# Tuning a nanobody against an anticodon-binding domain

The target is an anticodon-binding domain-containing protein from Pseudomonadota. The site combines a helix bearing hydrophobic and basic side chains with neighbouring strands and loops.

Target sequence: MMLHRAVLGSLERFIGILIEQYAGAFPVWLTPVQAVVVTITEDANGAAQSVVEKLRQQGLRAELDARNETLSYKVREHSLQKIPYVLVVGRKEAADGTVTVRKLGTDAQQTVPVDEFVERLVDEGRLP

Starting nanobody (VHH): QVQLVETGGGLVQAGGSLRLSCAASGNISRFNEVGWYRQAPGKQRELVAAILGTSLLDYADSVQGRFTISRDNAKNAVYLQMNSLTPEDTAVYFCNALSYGGNPYGPSYEYWGQGTQVTVSS

Co-folded model of the target and the binder:
């Protein structure tokens, strides 16, 4: 019982230190979901699933959002939940083997090859 | 506090065009998303068009190819050009702006205009 309380207290202190160090912008390796792959159309579902699988095969925490909702609705939901990466896959991205990358806290969007992005996120997701 | 004010609505014949404007009282360049939604009588509000970040566009299927959303950060405004209008486009059109902030623990801000009526007669 007392050891359990001491462990919980240490976790609270550790979390406080992380918030101070990162100014509330947690690095990718600390987040519970690191990337969500969002589809524009059903035609992209297969390509999007493949991206999720590649990320998961590298040990990354990735999810798929292929719901029958607008792109805006899906992007908004995950961005409000502060997921660090939202990856958009439409018909063109599926055909080209690319993803359009949206990083939380930036307005810039970049379309890159899937394997290039996977490598970047693996590097960013490593423990320091 | 940001206020959004829509203008440019009105009555138009089918096949016609309208341009909606949304003027913001604050700096609209700080919003990560801007867009237009519409609500017809007896229906739920639906997306018409949105700009996500700098260039990613989302249009409802029913308006694709006929409507064009744009933003002008210098004029602090968002526009919706509506061409080839049909009676099914009759609705109240709302401007929307959303900021996620750069801090994952900080607040997000969402603003809606009061709406402007668009009526398309056959």

Every effect on binding described here, like every structure, is predicted by computer rather than measured. Residues are numbered sequentially along each chain, not by an antibody scheme.

Initially, the binder's CDR2 covers target L71, S72 and V75 and reaches D107 and Q109, while CDR1 and CDR3 converge on target R76. Each mutant is compared with the parent sequence, the best design up to that point.

## 1. What does E33L do in CDR1?

Result: Predicted binding is much weaker. Binder E33 forms a salt bridge with target R76, and with leucine there the nanobody cannot be placed reliably. Removing an acid beside a basic patch is the likely cost.

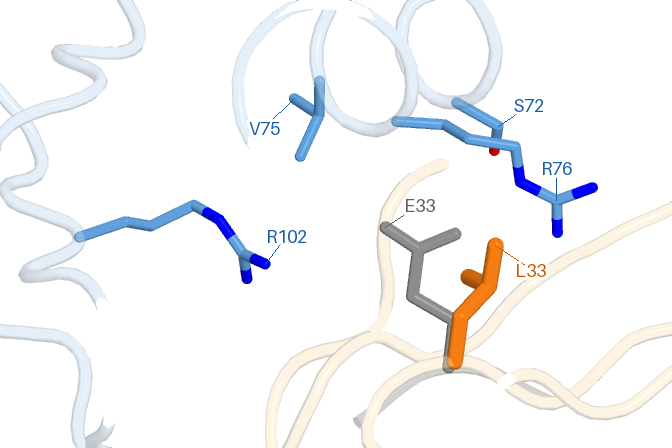
E33L overlaid on the parent's pose, with the old side chain gray, the new one orange, and target S72, V75, R76 and R102 blue. Only one of the repeated predictions is pictured each time, with dashes for its possible hydrogen bonds; only those that persist from model to model count as bonds in the text.

## 2. How does L52N fare in CDR2?

Result: The mutant underperforms badly in silico. Binder L52 rests against target L71, S72 and V75, with backbone hydrogen bonds to R102 and Q109. Asparagine, similar in size but polar, yields no dependable pose, suggesting that this patch needs a hydrophobic partner.

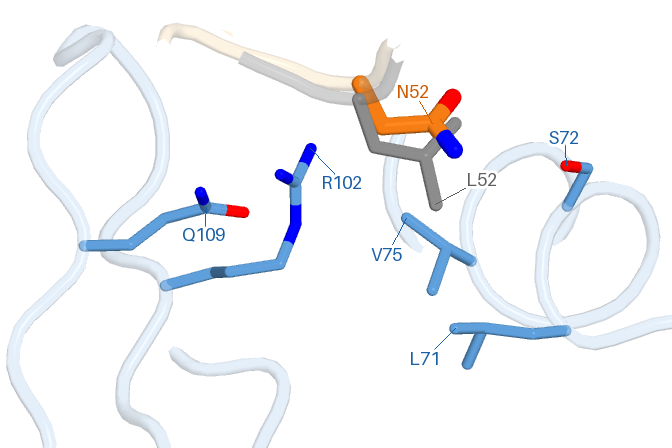
L52N overlaid on the parent's pose, near target L71, S72 and V75.

## 3. What happens with L52T/G101N?

Result: Predicted affinity is far lower. Threonine shortens the side chain facing the target helix, while asparagine replaces a CDR3 glycine that only grazes target G105. The resulting pose is uncertain. Losing L52 is a plausible cause, but the two substitutions are not separated.

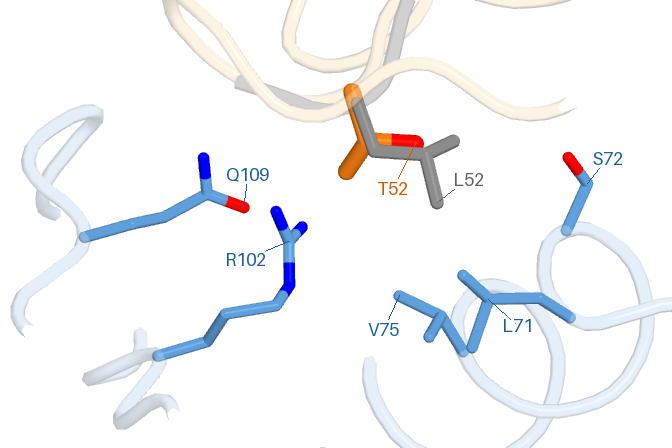
L52T overlaid on the parent's pose, beside target L71, S72 and V75.

## 4. What about an acid, with L52D?

Result: Predicted binding is sharply reduced, and no convincing complex emerges. Aspartate would put a charge where leucine meets target L71 and V75, and shedding its water there is probably expensive.

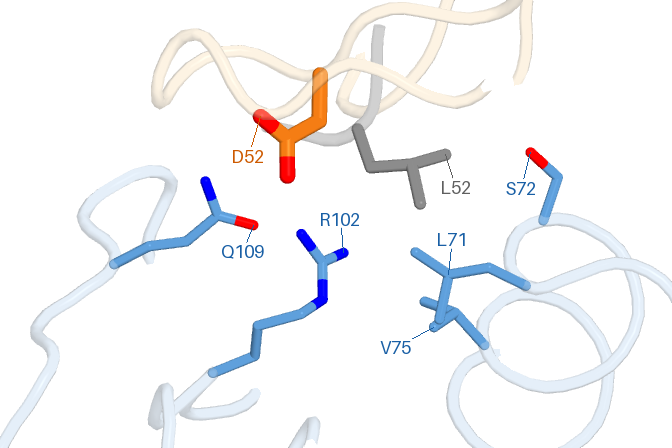
L52D superimposed on the parent's pose, with target L71, V75 and R102.

## 5. How does D58Y affect CDR2?

Result: Predicted binding is far weaker. Binder D58 nestles against target L71 and S72, hydrogen bonding to both backbones and to the serine side chain. Tyrosine leaves the pose unresolved, presumably because a bulky ring cannot reproduce that compact network.

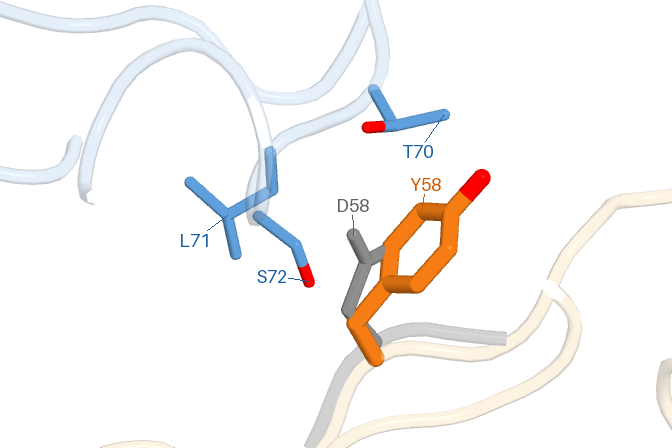
D58Y overlaid on the parent's pose, beside target T70, L71 and S72.

## 6. What comes of S55N/G106E?

Result: Predicted binding is improved, and this mutant becomes the parent sequence. In CDR2, N55 only brushes target Q109, as serine does. In CDR3, position 106 goes from a marginal contact with target K82 to a backbone hydrogen bond. Binder Y37 also gains a hydrogen bond to target R76.

Glutamate may steady the loop, being less flexible than glycine, but neither substitution can be credited alone.

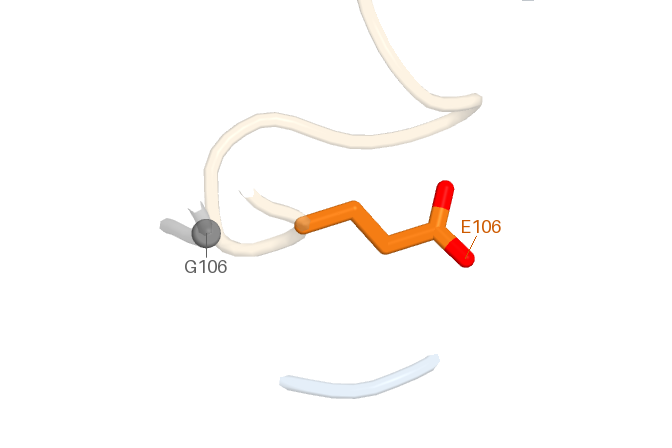
G106E in close-up, with no target residue near enough to be drawn.

## 7. What does Y100M change in CDR3?

Result: Predicted affinity is lower. Binder Y100 lies across target R76, S79 and L80 and makes a backbone hydrogen bond to K82. Methionine retains only the S79 contact, and binder Y37 loses its bond to target R76. The broad ring seems to cover this helix better than a flexible chain.

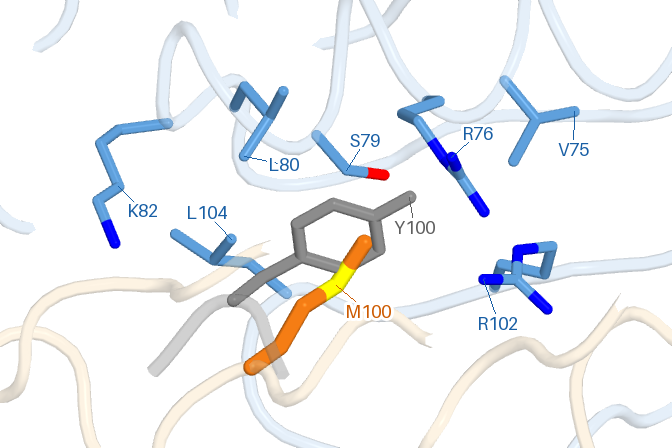
Y100M with target R76, S79, L80 and K82.

## 8. How does G53E play out in CDR2?

Result: The mutant underperforms by a wide margin in silico. Binder G53 lightly touches target R102, D107 and Q109, whereas the glutamate version has no trustworthy pose. Crowding could be responsible, perhaps with repulsion from target D107.

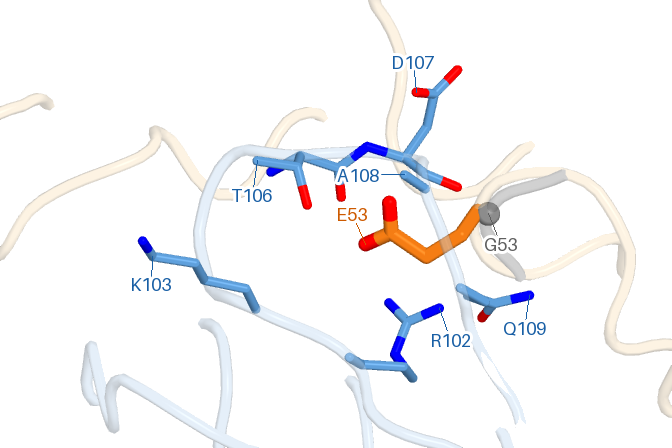
G53E overlaid on the parent's pose, among target R102, D107 and Q109.

## 9. And the smaller substitution G53A?

Result: Predicted binding is reduced. Alanine makes closer contact with target R102 and Q109, and its neighbours rearrange. Binder L52 switches its backbone hydrogen bond from target Q109 to R102, and binder T54 trades packing against target D107 for another hydrogen bond. Binder N32 gains contact with target G105, while binder L56 leaves target L71.

These mixed changes do not clearly explain the drop, though both substitutions at position 53 suggest the loop fits best with glycine.

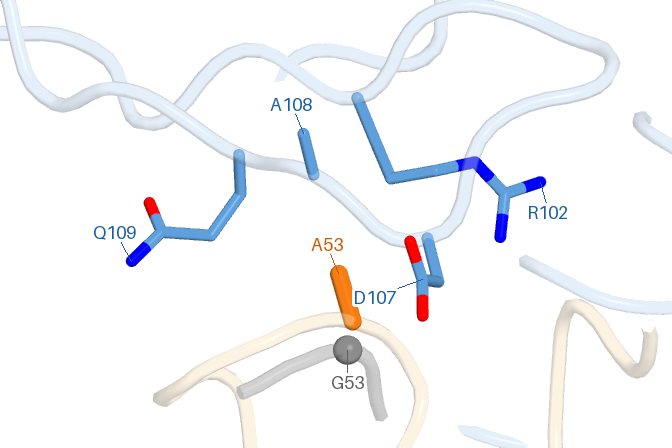
G53A beside target R102, D107, A108 and Q109.

## 10. What is the effect of T54I?

Result: Predicted binding is weaker. In CDR2, T54 leans on target D107, and their backbones share a hydrogen bond. Isoleucine keeps the contact but loses the bond, possibly because its extra bulk shifts the loop.

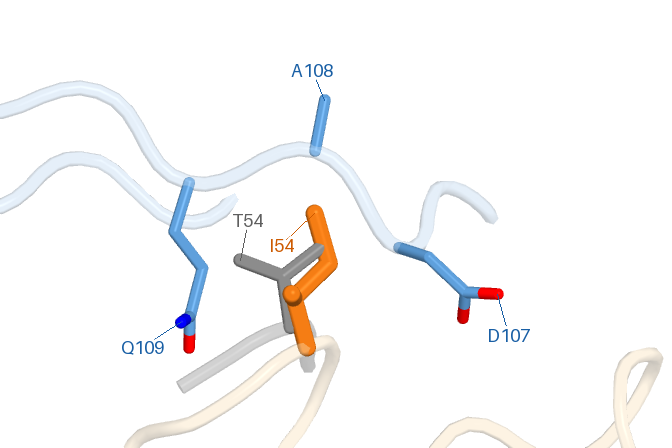
T54I with target D107, A108 and Q109.

## 11. How does S108D fare in CDR3?

Result: Predicted affinity is higher, so S108D joins S55N/G106E in the parent sequence. Serine's hydrogen bond to target K82 becomes a salt bridge, and aspartate also contacts target L80. The charge pairing appears to outweigh the losses: binder Y37's bond to target R76, and binder T54's packing and backbone bond with target D107.

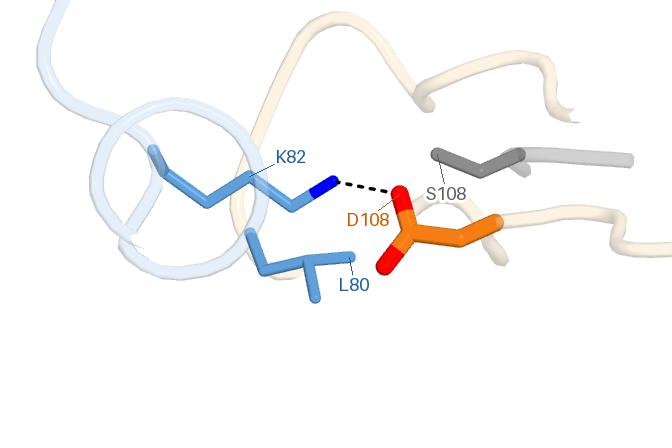
S108D beside target L80 and K82.

## 12. What happens with L52Q?

Result: Predicted binding is much weaker. Glutamine still touches target S72 and V75 and adds a hydrogen bond to S72, but gives up the L71 contact and the backbone bond to Q109. Binder L56 picks up target L71, apparently without compensating. As with the other polar replacements, leucine's hydrophobic fit seems to be what is missing.

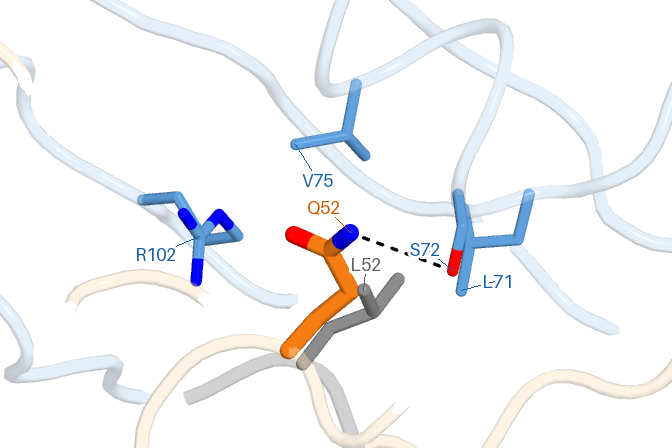
L52Q with target L71, S72, V75 and R102.

## 13. What does N32S do in CDR1?

Result: Predicted binding is essentially unchanged, and the substitution is not kept. Binder N32 now only skims target R102 and T106, and serine skims R102 alone, consistent with a peripheral position. Binder Y37 gains a hydrogen bond to target R76 and binder Y105 meets target I15, without evident benefit.

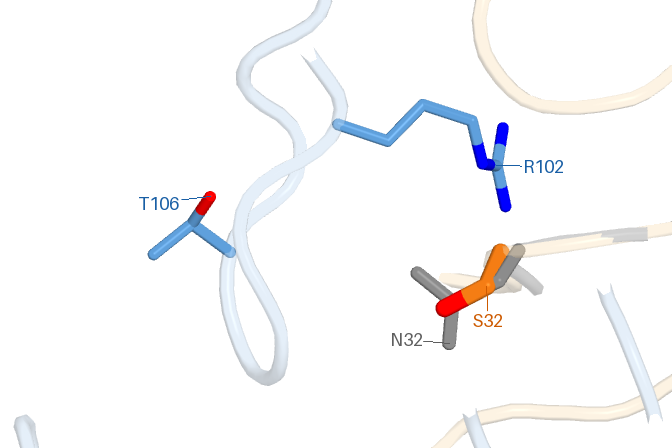
N32S near target R102 and T106.

## 14. What about D58V?

Result: Predicted affinity is far lower, with no reliable placement on the target. Valine is compact, but its side chain cannot accept the hydrogen bonds linking binder D58 to target L71 and S72. Alongside D58Y, this suggests that polar chemistry matters here beyond size.

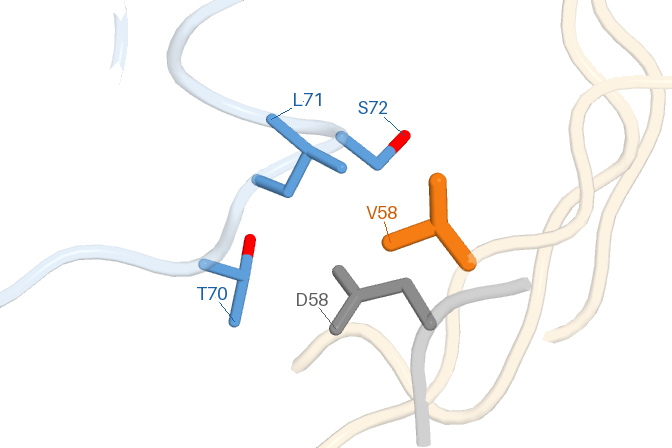
D58V superimposed on the parent's pose, with target T70, L71 and S72.

## 15. How does the shorter acid of E33D fare?

Result: The mutant outperforms the parent sequence in silico and is kept. The salt bridge from binder position 33 moves from target R76 to R102. Binder L47, N103 and Y105 gain contacts with target S72, I19 and I15, respectively, while binder N96 loses its hydrogen bond to target R76.

Unlike leucine, aspartate preserves the charge, and its change of partner may let CDR3 settle across more of the target.

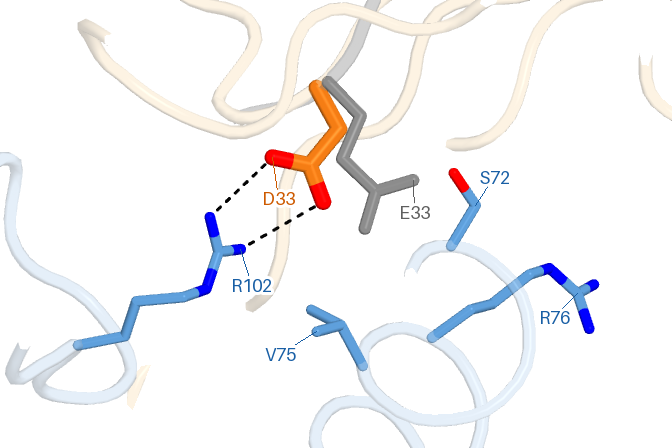
E33D with target S72, V75, R76 and R102.

## What does this target want from a binder?

The best design carries E33D/S55N/G106E/S108D, and its predicted binding is much stronger than the starting nanobody's.

Final sequence: QVQLVETGGGLVQAGGSLRLSCAASGNISRFNDVGWYRQAPGKQRELVAAILGTNLLDYADSVQGRFTISRDNAKNAVYLQMNSLTPEDTAVYFCNALSYGGNPYEPDYEYWGQGTQVTVSS

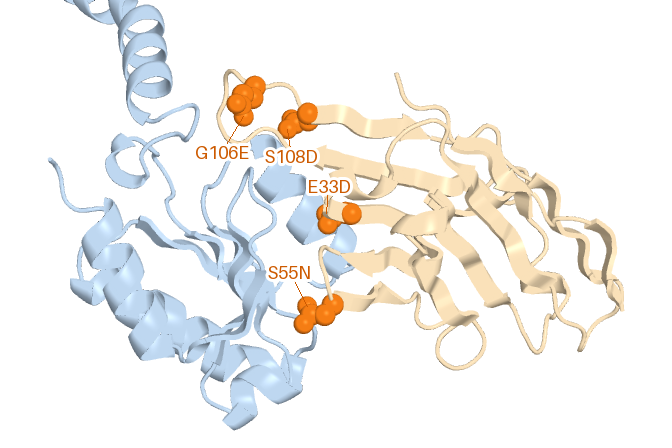
The final complex, with the target pale blue, the binder pale orange and the substituted side chains as orange spheres.

The predictions favor acids facing the target's basic residues: binder D33 with target R102, binder D108 with target K82, and binder E110 with target R76. Target K82 also bonds to the CDR3 backbone at G101 and E106.

In CDR2, they favor leucine at 52 against target L71 and V75, glycine at 53, threonine over isoleucine at 54, and aspartate at 58 to bond with target L71 and S72. In CDR3, they favor aromatic Y100 over target S79 and L80. Binder N103, P104 and Y105 extend the modelled interface over target I15, I19 and F26, though no mutant tests them directly.

The changes to avoid, on these predictions, are polar residues at binder position 52, added bulk at 53, loss of the ring at 100, and hydrophobic replacements for the acids at 33 and 58.